# Side-chain preferences of a nanobody modelled against a LytTR family regulator

The starting design was a 125-residue nanobody (VHH) that met its target, a LytTR family transcriptional regulator from Bacillota, with all three complementarity-determining regions (CDRs). Structures and outcomes were computed rather than measured, each substitution being judged by how a structure prediction model rated the interface.

Target sequence: MSCDDIVYFEKKGRQAVIHTISENFKANMTTEEIWKQLDDKVFAHIHVSYIINLGHIRAIDGDEVVMDNEERLLIARSHKQNLKEKHMEFVRRMV

Starting design: QVQLVESGGGSVQAGGSLRLSCAASGNTSDIFRLGWFRQGPGKEREGVASIMLRVGREYYTDSVKGRFTISQDNAKNTIYLQMNSLKPEDTAMYFCAGFEYGPFRRSSRPDADYWGRGTQVTVSS

Structure prediction before any mutation:
Amino acid sequence: MSCDDIVYFEKKGRQAVIHTISENFKANMTTEEIWKQLDDKVFAHIHVSYIINLGHIRAIDGDEVVMDNEERLLIARSHKQNLKEKHMEFVRRMV
Amino acid sequence: QVQLVESGGGSVQAGGSLRLSCAASGNTSDIFRLGWFRQGPGKEREGVASIMLRVGREYYTDSVKGRFTISQDNAKNTIYLQMNSLKPEDTAMYFCAGFEYGPFRRSSRPDADYWGRGTQVTVSS
Repeated sequence: MSCDDIVYFEKKGRQAVIHTISENFKANMTTEEIWKQLDDKVFAHIHVSYIINLGHIRAIDGDEVVMDNEERLLIARSHKQNLKEKHMEFVRRMV
Repeated sequence: QVQLVESGGGSVQAGGSLRLSCAASGNTSDIFRLGWFRQGPGKEREGVASIMLRVGREYYTDSVKGRFTISQDNAKNTIYLQMNSLKPEDTAMYFCAGFEYGPFRRSSRPDADYWGRGTQVTVSS
């Protein structure tokens, strides 16, 4: 599985669901454990339940992010500014 | 290994247009992004435009927005840069660059994994 297929990680108790472009997988890891291994220039928390891939943001629409798999995810108020800053920096690195 | 070959450079007068091509060959399945960089006389190399191959999302530096368009032809493993309304400050060697995806912590994330040899674009006033 290529990492560019991963759209976001979803917290499910002590497990995580890996949402990809095509299908989802369960991991026997918490999202906290996953986060410690991720490149924080590519991934960001937007909610206690969601770590998203910045490269798969289709749009930011008010309090939601629209992802490339067409899902809309809530941006927690405490994460909104950090997401904007990280997304802007990600976009700058893409040029 | 991946090879990137640029073509389409040349000399044009200000206001003119050029279309650059970058053909990718080899083991291209791990490349998630292709892009154009340029280096003008006495300047550092800078990003111009890139495209995420899977989703087709395009990125542009501010100085070329509205004038340059990046595109891809997946059947030919080729990207293009349509450059319109060219200015003398667009004069540079233009390089194609390829990026392999590495979501885990990597020290060299901003650097391209593959580079072409470049194609010269010269815009006269």

Numbering is sequential along each chain, not by an antibody scheme, and residues are the binder's unless assigned to the target.

Arg33 in CDR1 and Ser50, Met52 and Tyr59 in CDR2 gathered around target Met94. Two CDR2 arginines, Arg54 and Arg57, formed salt bridges with target Asp5 and Asp68, respectively. In CDR3, Tyr101, Pro103 and Phe104 surrounded target Cys3. Each step modified the parent sequence, the best design up to that point.

## 1. Phe32→Tyr and Gly102→Val

Phe32→Tyr in CDR1 with Gly102→Val in CDR3 scored above the starting design and became the parent sequence. Tyr32 preserved the aromatic packing against target Asp4, Val102 had no steady partner, and Arg57 gained a hydrogen bond to the backbone of target Ile57. Valine may have stiffened the loop, but neither substitution was tested alone.

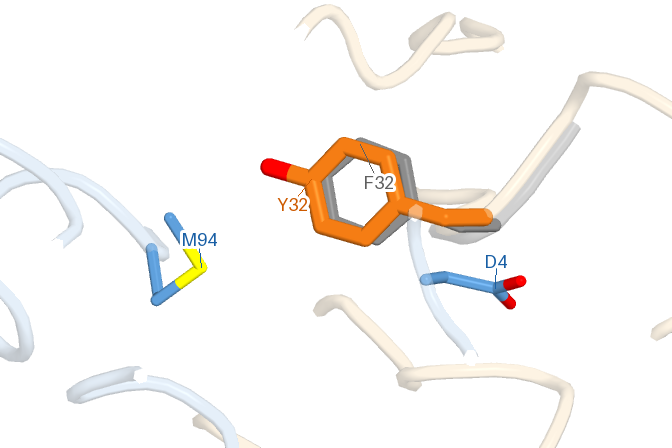
Phe32→Tyr near target Asp4 and Met94, with the old side chain gray, the new orange and target residues blue. In every panel, a dashed line is a polar contact in that particular model; some don't hold up in repeat predictions, and the text doesn't count them.

## 2. Pro103→Glu

Pro103→Glu in CDR3 was predicted to destabilize the complex greatly. Proline had rested against target Cys3 and Phe43 and shared a backbone hydrogen bond with target Asp39, whereas glutamate only grazed the cysteine. A flexible, charged side chain probably suited this nonpolar patch poorly.

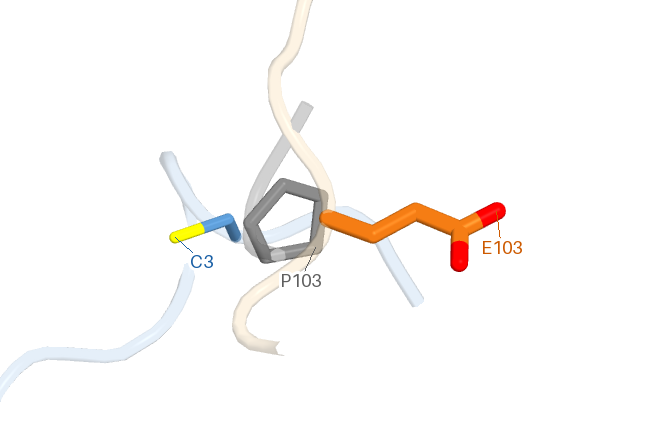
Pro103→Glu beside target Cys3, with the old binder overlaid on the new pose.

## 3. Val55→Tyr and Tyr101→Arg

Combining Val55→Tyr in CDR2 with Tyr101→Arg in CDR3 was expected to reduce affinity. Position 55 exchanged target Asp68 for target Asp5, Ile21 and His56. Arg101 formed a salt bridge with target Asp4 but gave up tyrosine's contacts with target Cys3, Val42 and Asn53, while Pro103 lost its backbone hydrogen bond. Either substitution could have been responsible.

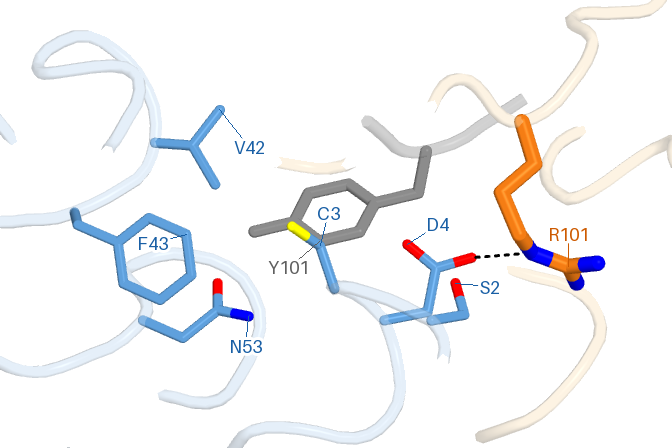
Tyr101→Arg among target Ser2, Cys3, Asp4, Val42 and Asn53.

## 4. Val55→Tyr and Pro110→Asn

Val55→Tyr, paired with Pro110→Asn in CDR3, scored far below the parent sequence. Val55 had leaned on target Asp68, while Pro110 had no consistent contact. The variant could not be placed reliably, so extra bulk at 55 and an altered CDR3 shape both remained possible causes.

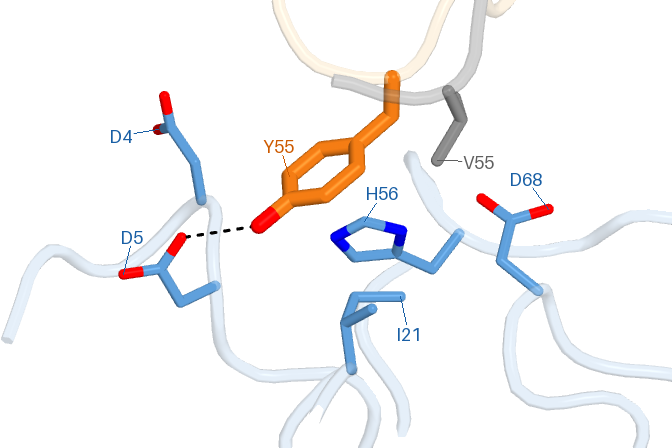
Val55→Tyr with target Asp5, Ile21, His56 and Asp68.

## 5. Val55→Tyr and Arg105→Gly

A large loss of affinity was predicted for Val55→Tyr with Arg105→Gly in CDR3. Tyr55 again reached target Asp5, Ile21 and His56. Glycine lost arginine's backbone hydrogen bond to target Gln37 and its packing against target Leu38, and the binder shifted. A looser loop may have contributed, although tyrosine at 55 had now accompanied three declines.

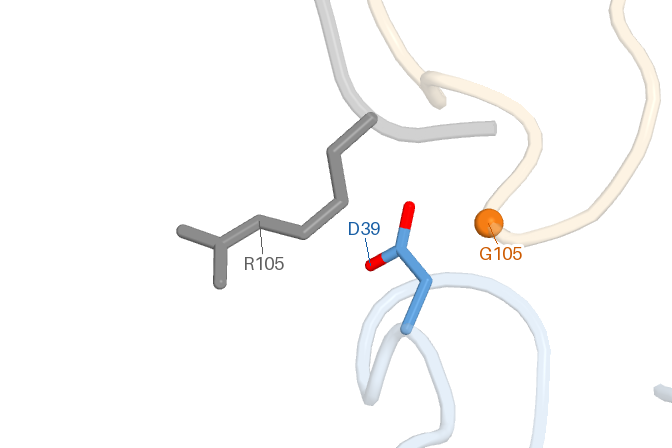
Arg105→Gly near target Asp39, with the old binder overlaid on the new pose.

## 6. Phe104→Leu and Arg105→Lys

The CDR3 substitutions Phe104→Leu and Arg105→Lys scored below the parent sequence. Although hydrophobicity and charge were conserved, their contacts with target Gln37 and Leu38 became marginal, and Tyr101 and Pro103 lost their packing against target Cys3. Side-chain shape therefore seemed to matter in seating this loop.

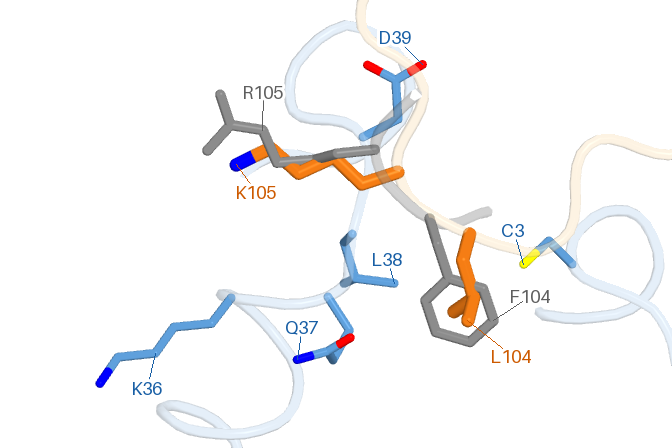
Phe104→Leu and Arg105→Lys beside target Cys3, Gln37, Leu38 and Asp39.

## 7. Arg57→Leu

On its own, Arg57→Leu in CDR2 was expected to reduce affinity sharply. Arginine had donated hydrogen bonds to the backbone of target Gly55 and Ile57 and paired with target Asp68. A leucine side chain can do neither, which probably explained why no dependable binding mode emerged.

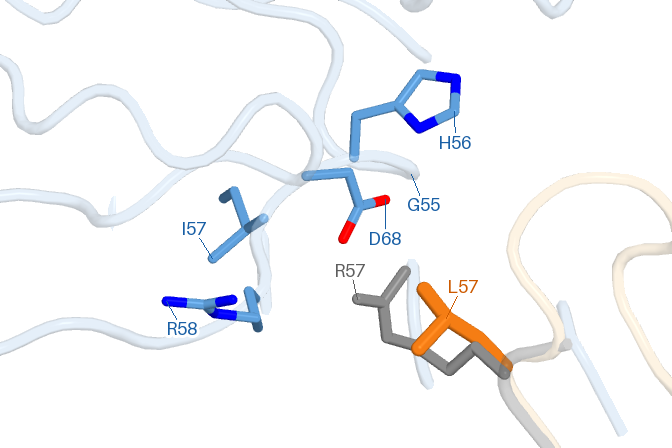
Arg57→Leu superposed on the earlier pose, near target Gly55, Ile57 and Asp68.

## 8. Ser50→Gln and Tyr101→Phe

Together, Ser50→Gln in CDR2 and Tyr101→Phe in CDR3 were predicted to destabilize the complex severely. Ser50 had hydrogen-bonded to the backbone of target Met94, and Tyr101 to target Asn53. Glutamine may have been too long, and phenylalanine lacks a hydroxyl, but the variant's placement was too uncertain to test either idea.

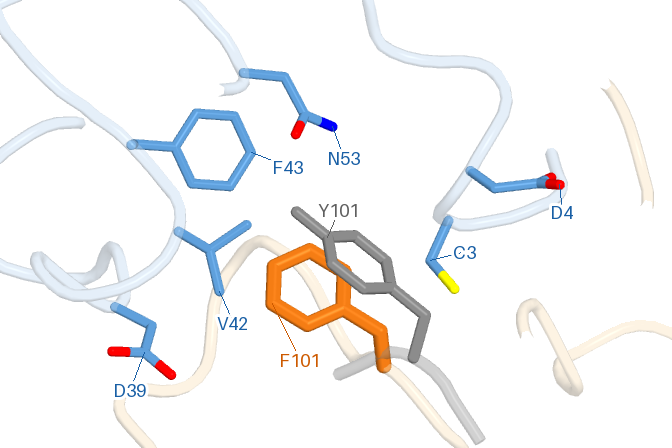
Tyr101→Phe among target Cys3, Asp4, Val42 and Asn53.

## 9. Met52→Glu and Tyr59→Leu

With Met52→Glu and Tyr59→Leu in CDR2, the design scored far below the parent sequence. Met52 had lain against target Gly55, and Tyr59 across target Val91 and Met94. No reliable arrangement was found; burying a charge or removing a broad aromatic surface could each have been costly.

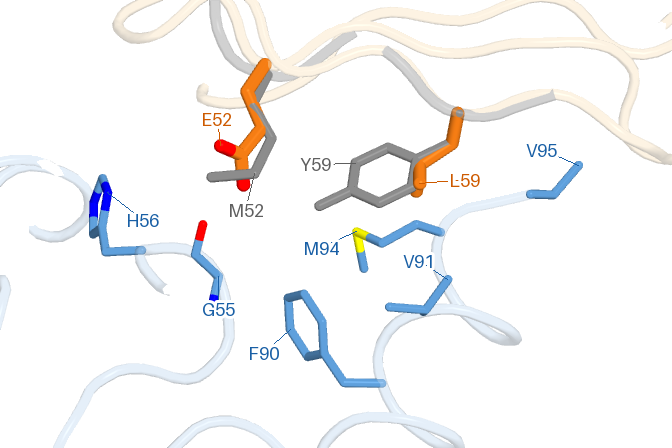
Met52→Glu and Tyr59→Leu superposed on the earlier pose, near target Gly55, Val91 and Met94.

## 10. Arg33→Trp and Met52→His

Affinity was expected to fall steeply with Arg33→Trp in CDR1 and Met52→His in CDR2. Tryptophan packed against target Phe90 and Met94, and histidine hydrogen-bonded to target Asp4. However, arginine's hydrogen bond to the backbone of target Met94 disappeared, a loss that may have outweighed the new contacts.

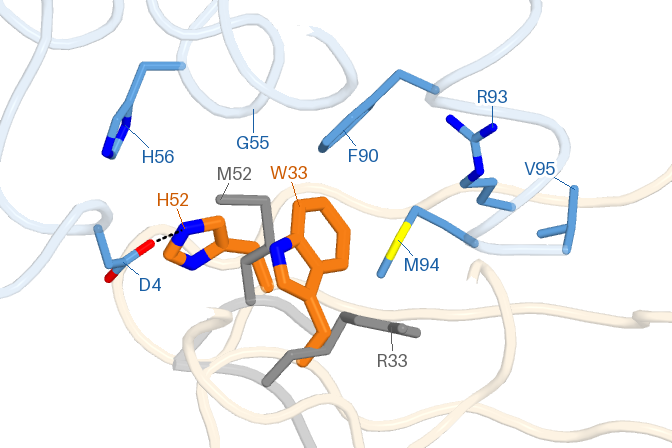
Arg33→Trp and Met52→His with target Asp4, Gly55, Phe90 and Met94.

## 11. Val55→Gly

The single CDR2 substitution Val55→Gly scored far below the parent sequence. It removed the side chain that had met target Asp68 and left the binder's position unresolved. Valine's compact, branched shape plausibly supplied both packing and loop restraint.

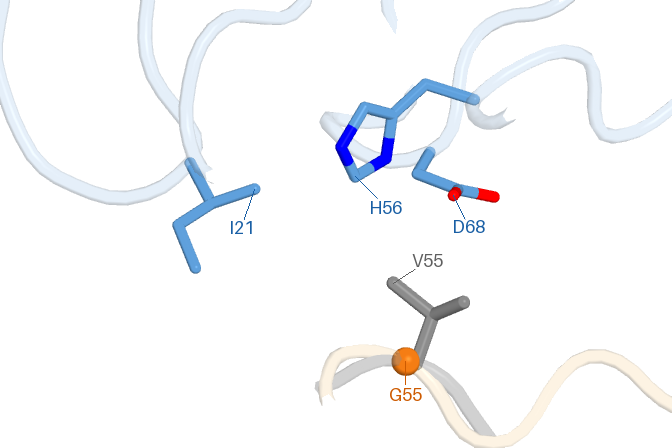
Val55→Gly near target Ile21, His56 and Asp68.

## 12. Tyr101→His and Arg105→His

Tyr101→His and Arg105→His in CDR3 were predicted to stabilize the complex, and both were carried forward. His101 hydrogen-bonded to target Ser2 and Asp4, while His105 merely brushed target Gln37. Pro103 lost its backbone bond to target Asp39, but Val102 gained one to target Cys3, and Phe104 settled against target Ile6 and Leu38. The benefit appeared to come from closer engagement of the target's N-terminus, though neither histidine could be credited separately.

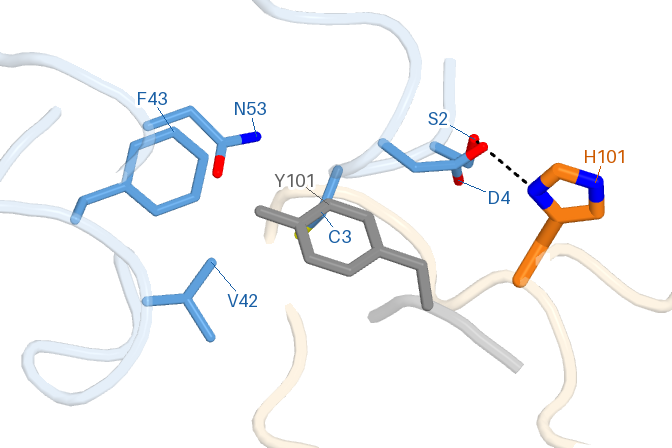
Tyr101→His among target Ser2, Asp4, Val42 and Asn53.

## 13. Arg33→Lys and Phe104→Tyr

Arg33→Lys with Phe104→Tyr scored below the new parent sequence. Lysine retained arginine's contacts with target Met94. Phe104 had packed against target Ile6, Phe9 and Leu38 and made a backbone hydrogen bond to target Met1, whereas tyrosine kept only the leucine contact. Its hydroxyl may have fitted this hydrophobic site poorly.

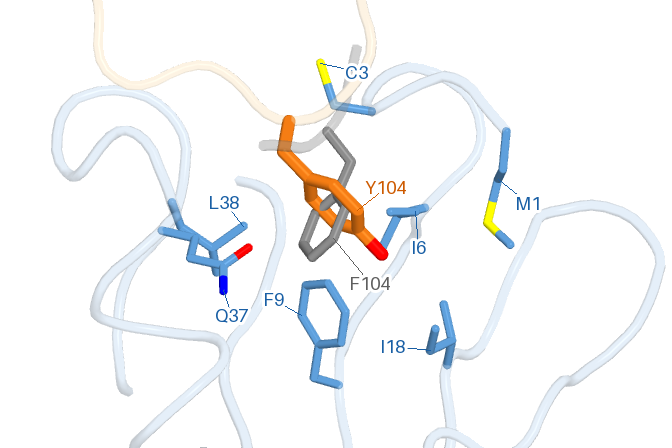
Phe104→Tyr among target Met1, Ile6, Phe9 and Leu38.

## 14. Arg33→Glu and Tyr59→Ser

Strong destabilization was predicted for Arg33→Glu with Tyr59→Ser. Both original residues had held target Met94, and the variant adopted no trustworthy pose. A carboxylate cannot replace arginine as a hydrogen-bond donor, and serine offers little packing surface, so either may have undermined this site.

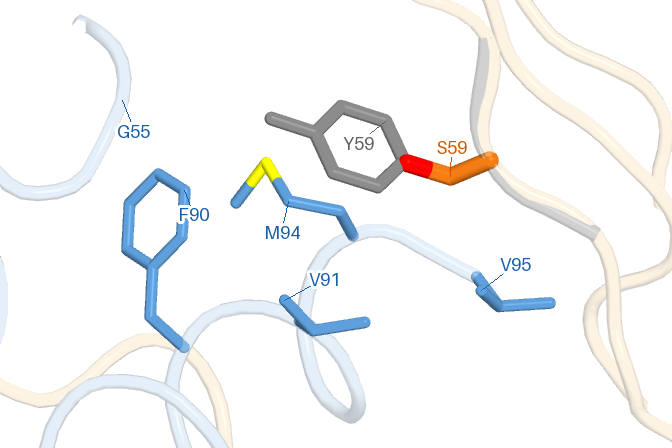
Tyr59→Ser superposed on the earlier pose, near target Val91 and Met94.

## 15. Arg33→Lys and Phe104→Lys

Arg33→Lys with Phe104→Lys was expected to reduce affinity greatly. Lys33 again held target Met94, but Lys104 found no lasting partner, and the neighbouring hydrogen bonds to target Ser2 and Cys3 vanished. Only position 104 differed from step 13, suggesting that its site tolerated a charged chain even less than a polar ring.

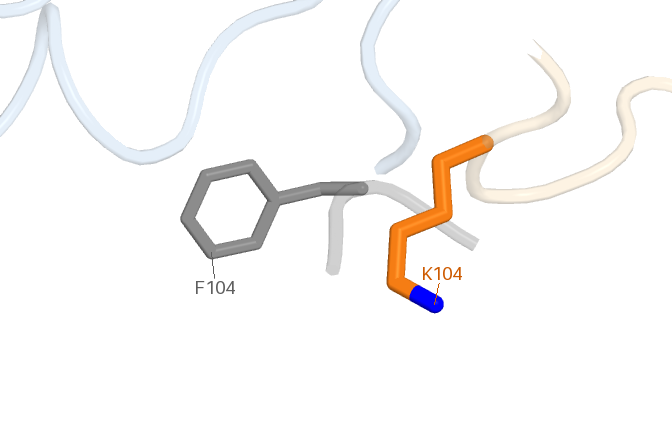
Phe104→Lys, with the old binder overlaid on the new pose and no target residue near enough to draw.

## 16. Ser50→Asn

Ser50→Asn in CDR2 scored far below the parent sequence. Asparagine maintained the hydrogen bond to the backbone of target Met94, so the contacts did not explain the decline. A need for a small residue would fit both this result and step 8.

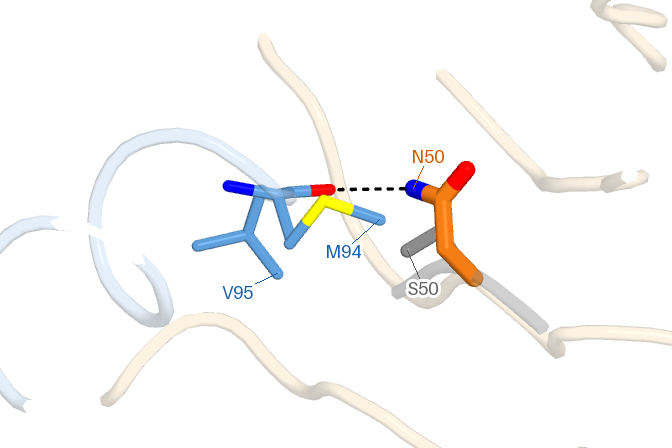
Ser50→Asn beside target Met94 and Val95.

## 17. Phe104→Tyr and Ser108→Gly

In CDR3, Phe104→Tyr and Ser108→Gly were predicted to destabilize the complex substantially. Tyrosine left the hydrophobic site and only skimmed target Gln37, while position 108 made little contact before or after. The decline exceeded that of step 13, perhaps because glycine also loosened the loop.

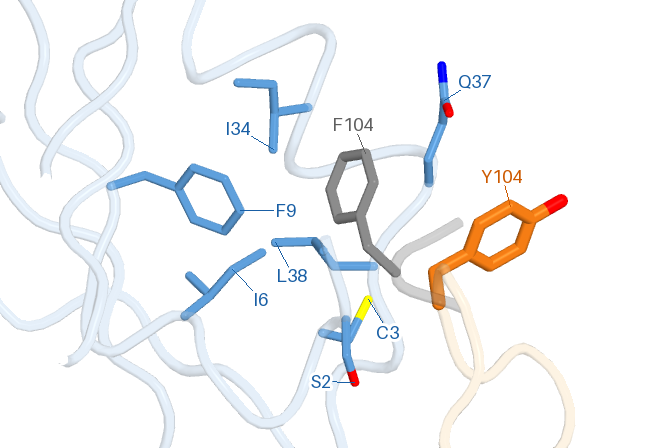
Phe104→Tyr with target Ile6, Phe9, Gln37 and Leu38.

## 18. His101→Arg

His101→Arg in CDR3 was expected to enhance affinity and was retained. Arginine replaced histidine's hydrogen bonds with salt bridges to target Asp4 and Asp5 while still touching target Ser2, and Phe104 added packing against target Met1. Charge complementarity was the likely reason. The same arginine had accompanied a decline in step 3, but alongside Tyr55 and before His105 was present.

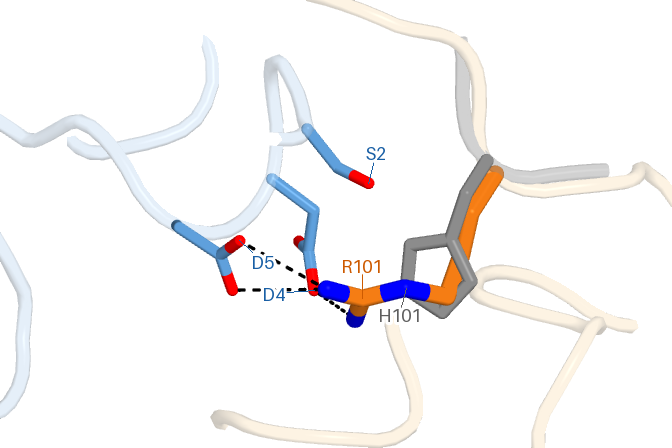
His101→Arg beside target Ser2, Asp4 and Asp5.

## The final design and what the predictions favored

The best design carried Phe32→Tyr, Tyr101→Arg, Gly102→Val and Arg105→His. It scored far above the starting design, and its interface was predicted with confidence.

Final design: QVQLVESGGGSVQAGGSLRLSCAASGNTSDIYRLGWFRQGPGKEREGVASIMLRVGREYYTDSVKGRFTISQDNAKNTIYLQMNSLKPEDTAMYFCAGFERVPFHRSSRPDADYWGRGTQVTVSS

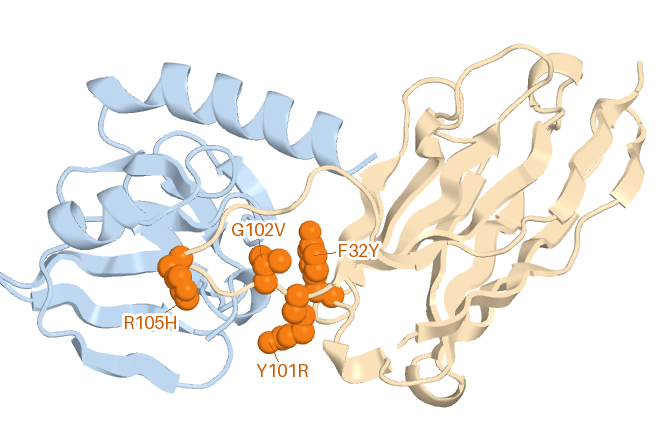
The final complex, with the target pale blue, the binder pale orange and substituted side chains as orange spheres.

The predictions favored positive charge opposite the target's acidic residues: Arg54 and Arg101 against target Asp4 and Asp5, and Arg57 against target Asp68 and nearby backbone. Around target Met94, they favored a hydrogen-bond donor at 33, a small serine at 50 and an aromatic ring at 59. In CDR3, Val102 paired with the backbone of target Cys3, and phenylalanine at 104 best suited the hydrophobic site formed by target Ile6, Phe9 and Leu38. Tyr32 and the compact Val55 added packing against target Asp4 and Asp68, respectively.

Single substitutions argued against leucine at 57, glycine at 55, asparagine at 50 and glutamate at 103. Paired substitutions suggested, less directly, avoiding bulk at 55, acidic or bulky aromatic residues at 33, smaller residues at 59, and polar or smaller side chains at 104.